Client: A tryptophan, with the largest side chain of all, sits near the start of my target, deoxycytidylate deaminase. A small helical binder is modelled against it and the surrounding surface.

The target sequence is: METKRLAWDEYFAAQALLIANRSTCKRARVGAVLVKDNKVISTGYNGSVSGTEHCIDHECLVVDGHCVRTLHAEVNAILQGAERGVPKGFTAYVTHFPCLNCTKQLLQVGCKRVVYINQYRIDEYAEYLYREKEVELVHLPLEEVKSAIAETDFI

The starting binder is: GKAEFIRRLKEKLLERYDEEDAEDALLLAVMIYEAMADDDDFSYDENFEEILQMAISDYDFILEVRENQ

Computed backbone of the complex, before any changes:
Amino acid sequence: METKRLAWDEYFAAQALLIANRSTCKRARVGAVLVKDNKVISTGYNGSVSGTEHCIDHECLVVDGHCVRTLHAEVNAILQGAERGVPKGFTAYVTHFPCLNCTKQLLQVGCKRVVYINQYRIDEYAEYLYREKEVELVHLPLEEVKSAIAETDFI
Amino acid sequence: GKAEFIRRLKEKLLERYDEEDAEDALLLAVMIYEAMADDDDFSYDENFEEILQMAISDYDFILEVRENQ
């Protein structure tokens, strides 16, 4: 991995972490940033539909082991970009490896590279789809992102 | 030098954001600086405005998510 590419990946991964802090989900805070040519296209976090109840103020709404109240960060990022369109060939920086449904949506809108921090559970069919579409998967461990932040000399 | 550069960035960011948001935006600006400073021809003066505007633009996207999501 080239040193310059890693530094920019760390930068945009840090943004995904900042976005995740906006999440109202009690179970997991997830952030996503879509980037092309080092320019942010759109961002999103897992949250309730705009103008409805937030999980931070209410009990989790779980059906069959899945939260049904919130939209996933990746979906919200795609939807935020809808007004201008999402250009093909972007990189998705995500705090968590995309679930199968988000994987399908990212691929359908033209994602070419995914940088993920948390690899808790990687769906085998999602991996197959990324391989078939020749999408690069990059694991950037949280420790590496935190180290880059800590090594930043500010103040 | 670098310390003055960072102090100038923080000054400008505080003109736009409250202290908490300015600190987050400053983190982004410093990370942009670190990514760019690996170039042999890096100049603080020539890159100040670019780094500042990129950090602002990116952080405003983060704030926009809060308002629109």

Consultant: That tryptophan is W8. Every structure and outcome we discuss is computed, and none is measured. The binder's second helix lies across target W8, Y11 and L18 and the target's C-terminal helix, while its third runs past Q15 and along the strand from V40 to Y45. Each design is compared with the parent sequence, meaning the best one so far.

Client: Is the design with A35I and E64A predicted to lose affinity?

Consultant: No, it is predicted to gain, and it becomes the parent sequence. On the second helix, isoleucine keeps alanine's contacts with target A7 and W8 and also reaches K4, plausibly filling spare room. Position 64 only grazes target Q80 either way. The two replacements share the credit.

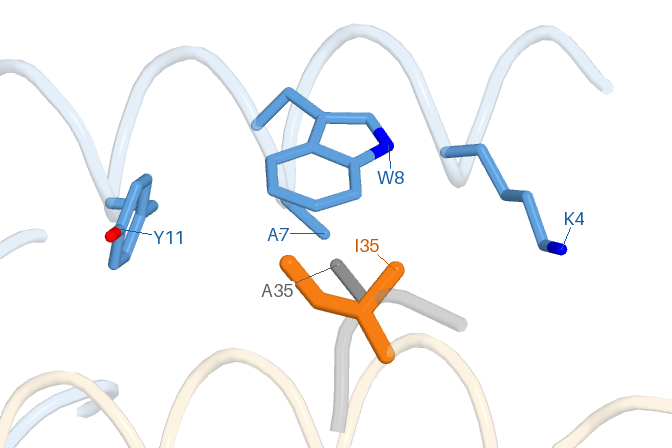
A35I beside target K4, A7, W8 and Y11, with the old side chain gray, the new one orange and the target blue. The close-ups each come from a single predicted structure, whose polar contacts are dashed; the text counts only contacts that most of the models share.

Client: Is L27E expected to bind better, worse or the same?

Consultant: Far worse, with no reliable bound arrangement. Binder L27, on the second helix, rests against target I149, and a carboxylate probably cannot shed its water cheaply beside that hydrocarbon.

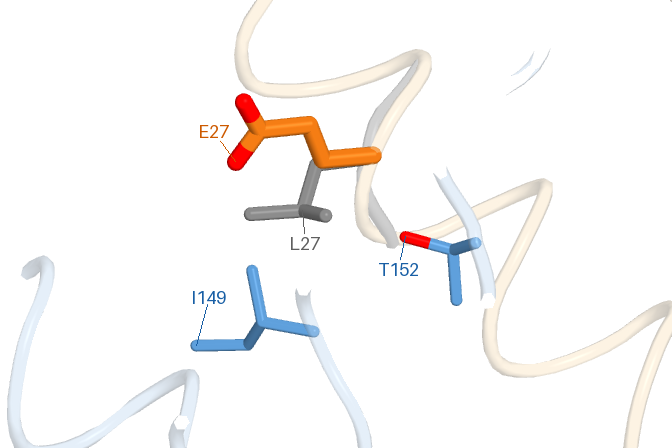
L27E laid onto the parent's pose, near target I149 and T152.

Client: Say whether K2R with E34K hurts or helps predicted binding.

Consultant: It helps, and both carry forward. E34 hardly meets target E151 and T152, whereas K34 lies against E151 and hydrogen-bonds to its backbone. On the first helix, R2 brushes target D153 and F154, where the parent's K2 has no lasting contact. Positive charge may suit this acidic stretch, though neither replacement is isolated.

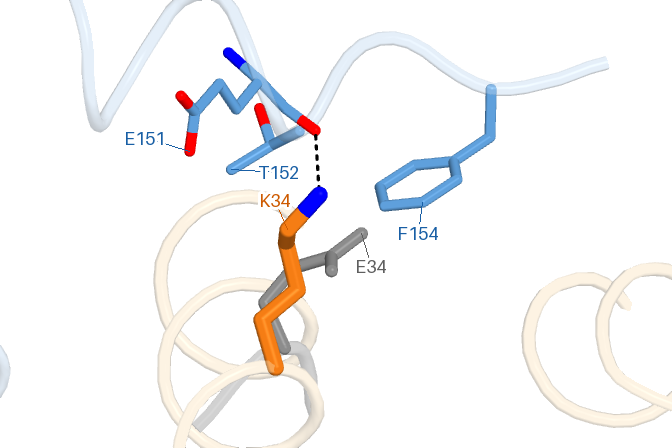
E34K with target E151, T152 and F154.

Client: I am deciding what to keep. Should D24T with L28F bind worse than the parent sequence?

Consultant: Yes, it is predicted to be worse. Position 24 skims target L18 as either residue, and F28 meets target Y11, Q15 and L18 just as leucine does. The contacts do not explain the loss.

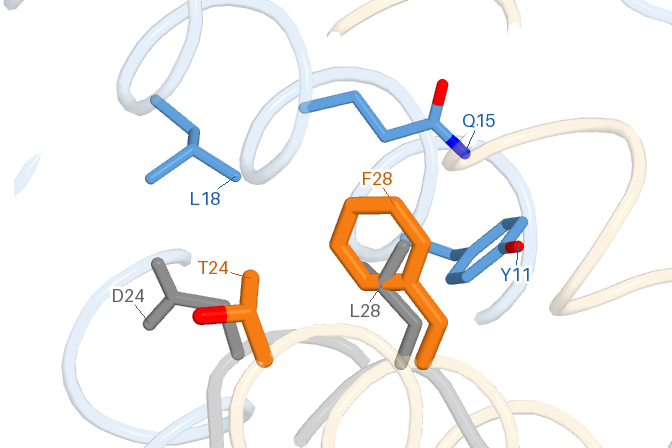
L28F and D24T near target Y11, Q15 and L18.

Client: Does V30T with M31W lose affinity in the model?

Consultant: Yes, a large loss is predicted. In the middle of the second helix, M31 fits against target Y11, A14 and A148. Tryptophan trades A148 for L18, I149 and T152, while binder L27 loses target I149 and binder I62 loses Q15 and L18. The big ring may displace its neighbours, but T30 also gives up valine's contact with target T152.

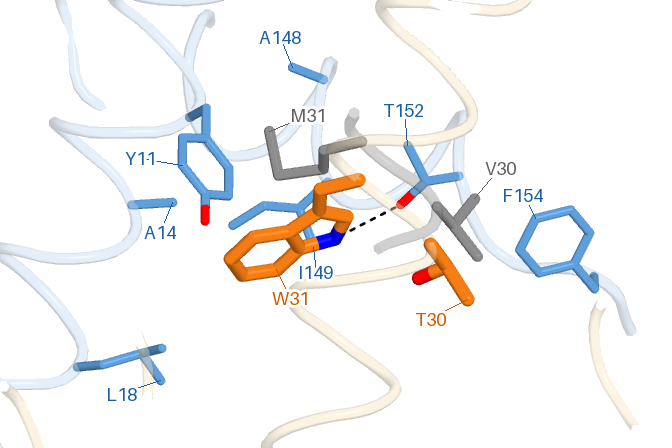
M31W and V30T among target Y11, A14, L18, A148, I149, T152 and F154.

Client: Is M31I with L63M predicted to be better, worse or the same?

Consultant: Much worse. I31 retains target Y11 but misses A14 and A148, suggesting that a shorter, branched side chain lacks methionine's reach. On the third helix, M63 settles against target R22, which leucine only grazes, and binder V65 loses target T43. Either replacement could contribute.

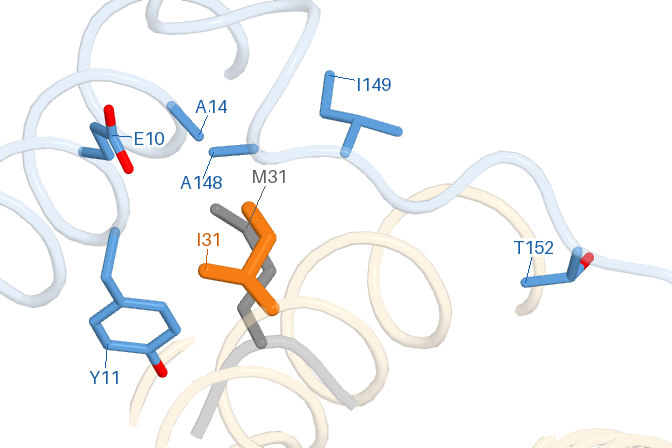
M31I with target E10, Y11, A14, A148, I149 and T152.

Client: Does I62M hurt or help in the predictions?

Consultant: It hurts. From the third helix, I62 covers target Q15, L18 and I19, and methionine keeps only L18 and I19. Isoleucine's compact, branched shape probably fits this patch more closely.

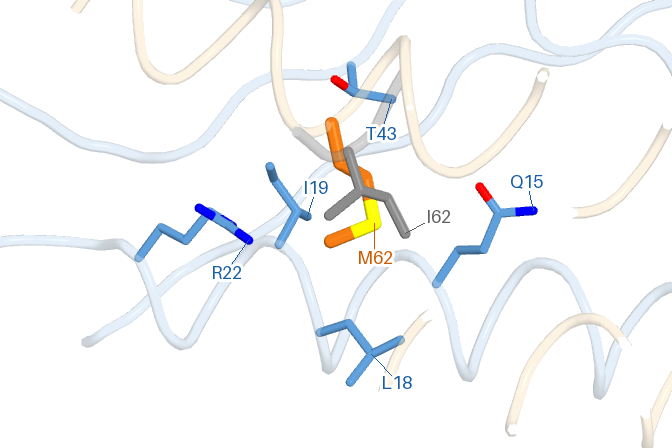
I62M with target Q15, L18, I19, R22 and T43.

Client: Should I expect V30K to bind worse than the parent sequence?

Consultant: No, it is predicted to bind better, so it is kept. Valine touches target T152 and F154. Lysine lies along T152 and the terminal I155 and hydrogen-bonds to the T152 backbone. Binder R2, I6 and Y33 also gain I155, although K34 loses its backbone bond to target E151. Lysine's long carbon stem and charged tip seem to suit the end of the target chain.

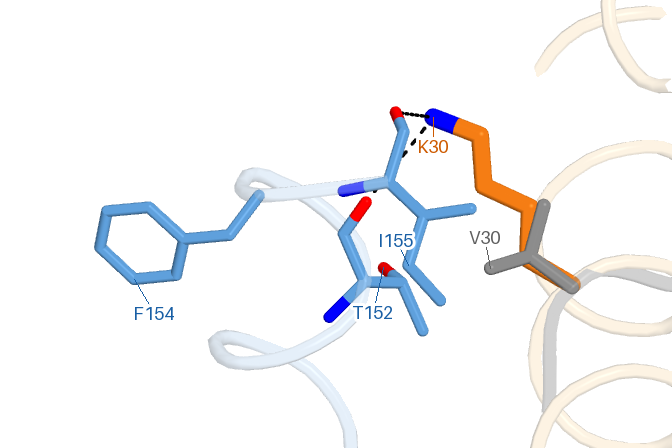
V30K with target T152, F154 and I155.

Client: Is affinity predicted to fall with I6V and L28I?

Consultant: Yes, sharply. V6 still touches target I155, but I28 exchanges leucine's contact with target Q15 for L18. Binder M31 loses target E10, and binder I32 loses W8. Branching next to the backbone at 28 may unsettle the second helix, though the smaller residue at 6 could also matter.

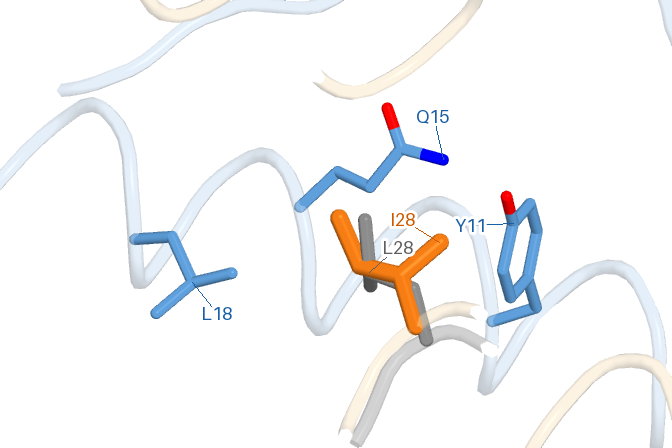
L28I with target Y11, Q15 and L18.

Client: Is D21Q with D58N modelled as better, worse or the same?

Consultant: Far worse. On the third helix, D58 hydrogen-bonds to target Y11 and Q15. Asparagine sits against the same residues but bonds only to Y11, perhaps because a donor replaces an accepting oxygen. Q21 also loses aspartate's faint contact with target R22, and binder K30 loses its bond to target T152, so the cause is uncertain.

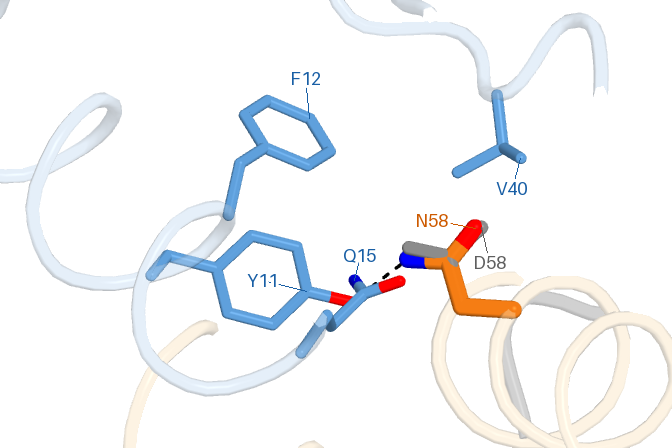
D58N with target Y11, F12, Q15 and V40.

Client: Say whether D21L with Y59D should hurt or help.

Consultant: It is predicted to hurt badly, leaving no trustworthy complex. In the parent sequence, Y59 hydrogen-bonds to target R22 and D21 lies at that arginine's edge. Aspartate at 59 offers a complementary charge but may be too short, while leucine at 21 removes such a charge.

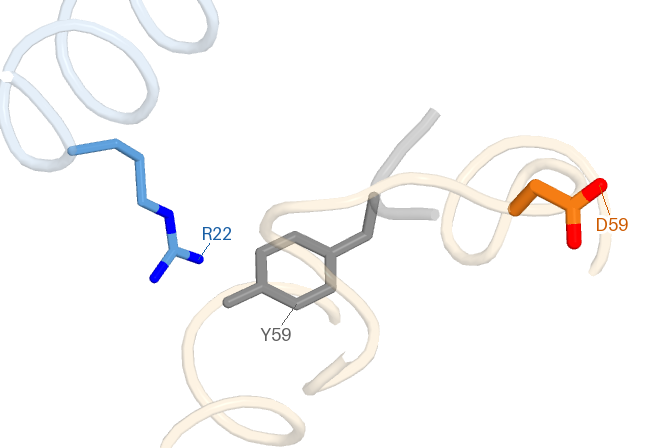
Y59D laid onto the parent's pose, near target R22.

Client: For my shortlist, should L27M with Y33R bind worse?

Consultant: Yes, worse than the parent sequence by prediction. M27 keeps target I149 but swaps T152 for L18, and R33 only brushes target I155, where tyrosine sits firmly. Binder R2 gains backbone hydrogen bonds to the target's tail, yet I6 and K30 lose I155, and K30 loses its T152 bond. The new bonds apparently do not repay those losses.

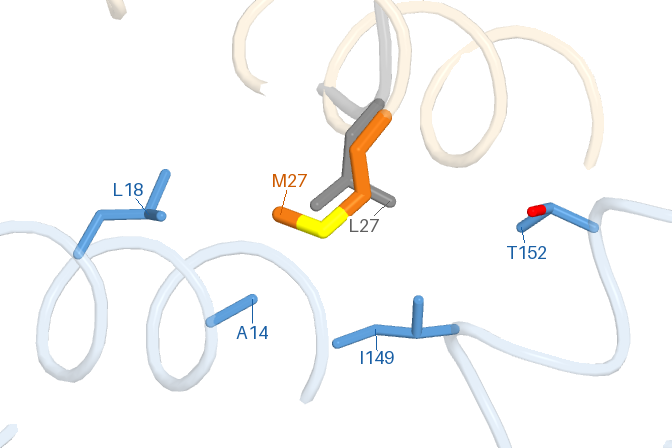
L27M with target A14, L18, I149 and T152.

Client: Does I35V with I62W lose predicted affinity?

Consultant: Yes, heavily. V35 keeps target A7 and W8 and adds L6. W62 keeps target Q15, L18 and I19 and adds a hydrogen bond to Q15. However, binder L27, M31 and V65 lose target I149, E10 and G44 respectively. The bulky ring may shift the binder, though the local contacts alone do not account for the drop.

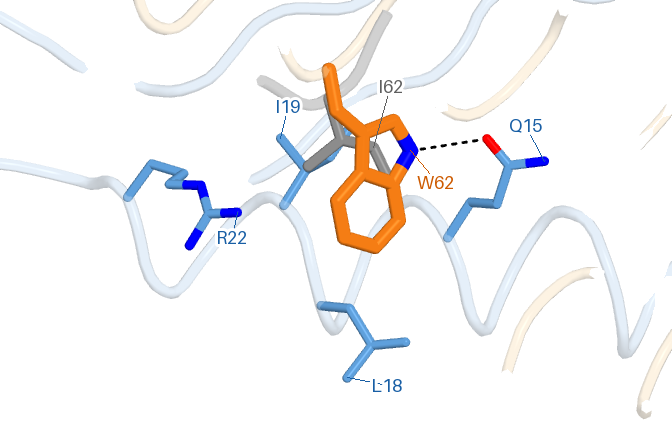
I62W with target Q15, L18, I19 and R22.

Client: Is L27H with I35L expected to be better, worse or the same?

Consultant: Far worse, and the binder cannot be placed with confidence. Histidine brings a polar ring where leucine meets target I149 and T152, while L35 reshapes the side chain facing target A7 and W8. The earlier glutamate makes position 27 suspect, but does not clear 35.

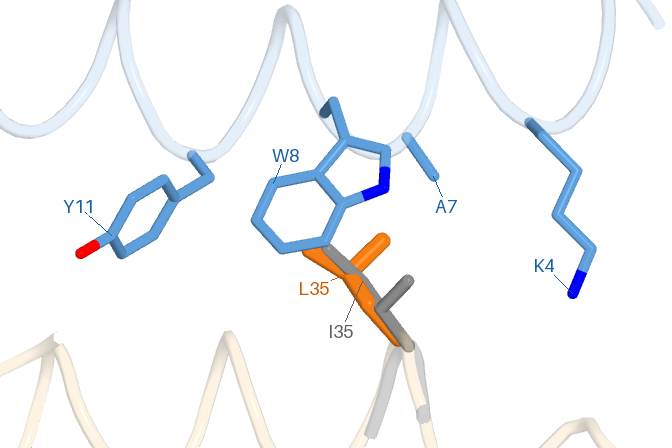
I35L with target K4, A7, W8 and Y11.

Client: Does D58E with R66Y hurt or help modelled binding?

Consultant: It hurts greatly. E58 keeps the hydrogen bonds to target Y11 and Q15, but both it and binder I62 stop packing against Q15, so the extra length may spoil the fit. Y66 replaces a like charge near target R22 with a hydrogen bond and close contact. That looks favorable, yet the pair still loses.

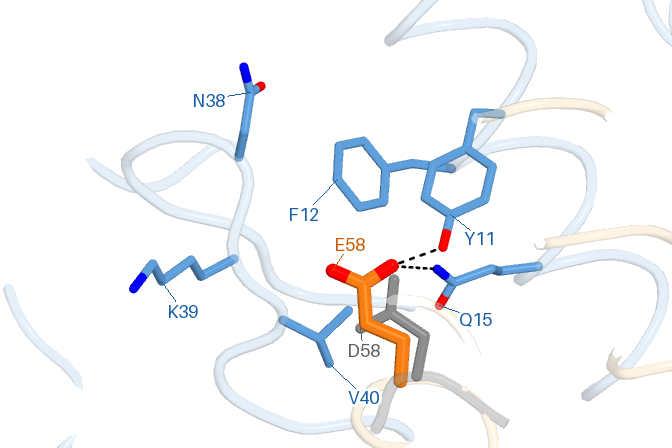
D58E with target Y11, F12, Q15, N38, K39 and V40.

Client: In choosing what to keep, should I expect L27F to bind worse?

Consultant: Yes, the prediction is far worse. Phenylalanine touches target I149 and T152 as leucine does, but binder L28 loses target Q15, R2 loses I155, and K30 loses its T152 bond. Position 27 seems to need leucine's shape as well as its nonpolar character.

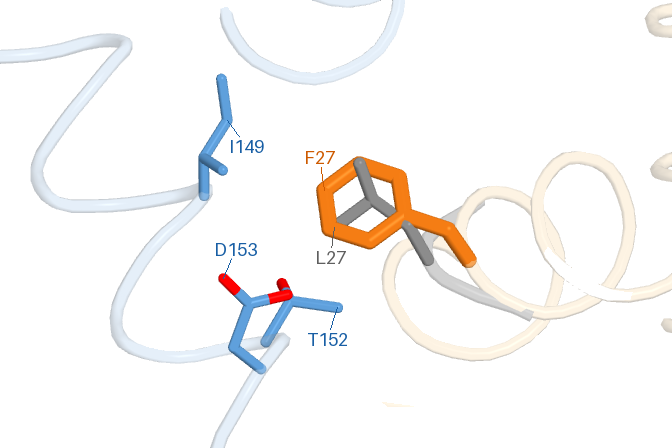
L27F with target I149, T152 and D153.

Client: Is L28A with Q69Y predicted to lose affinity?

Consultant: Yes, a great deal. Alanine keeps target Y11 but no longer reaches Q15, and the hydrogen bonds from binder D58 to Q15 and from K30 to target T152 disappear. At the binder's end, Y69 meets target Y45 and N76 as glutamine does. A gap at 28 is a plausible cause, though not an isolated one.

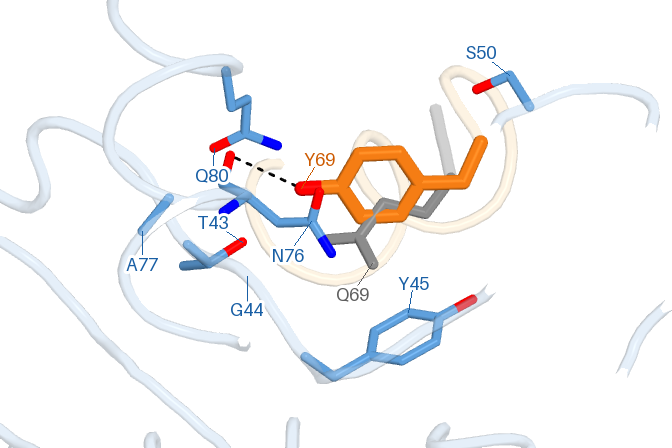
Q69Y with target T43, G44, Y45, S50, N76, A77 and Q80.

Client: Is K30N computed to be better, worse or the same?

Consultant: Worse. Asparagine touches target T152 and F154, as valine did, without lysine's backbone bond or its contact with I155. Binder R2 and I6 lose I155 too. Polarity alone seems insufficient without lysine's length or charge.

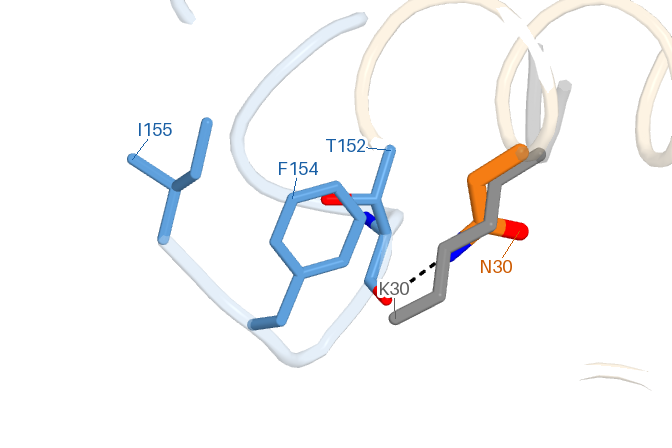
K30N with target T152, F154 and I155.

Client: Say whether L63I hurts or helps predicted binding.

Consultant: Neither, so the parent sequence stands. Both side chains only skim target R22, which probably leaves little for this replacement to change.

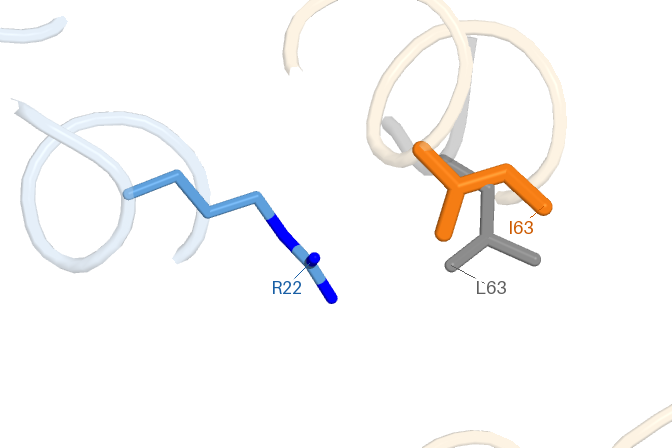
L63I near target R22.

Client: Which design is best overall?

Consultant: The one carrying K2R, V30K, E34K, A35I and E64A. It is predicted to bind far better than the start, with a confidently modelled interface in which K34 forms a salt bridge with target E151.

Its sequence is: GRAEFIRRLKEKLLERYDEEDAEDALLLAKMIYKIMADDDDFSYDENFEEILQMAISDYDFILAVRENQ

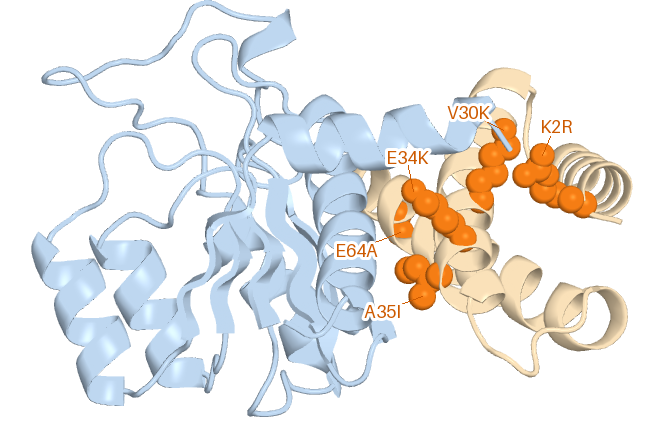
The whole final complex, with the target pale blue, the binder pale orange and side chains that differ from the start as orange spheres.

Client: What does this target want from a binder?

Consultant: The predictions favor closely fitting nonpolar side chains at the center: L27 against target I149 and T152, L28 against Y11 and Q15, M31 against Y11, A14 and A148, I35 against A7 and W8, and I62 against Q15, L18 and I19. They favor keeping D58 to hydrogen-bond with target Y11 and Q15, and Y59 with R22. At the target's acidic tail they favor long, positive side chains, most clearly K30, with R2 and K34 supported as a pair.

They disfavor charge or an aromatic ring at 27, methionine at 62 and asparagine in place of K30. Reshaping 28, 31, 35, 58 or 59 from these choices also fares poorly, though always alongside another replacement. Here an added hydrogen bond does not appear to make up for disturbed packing.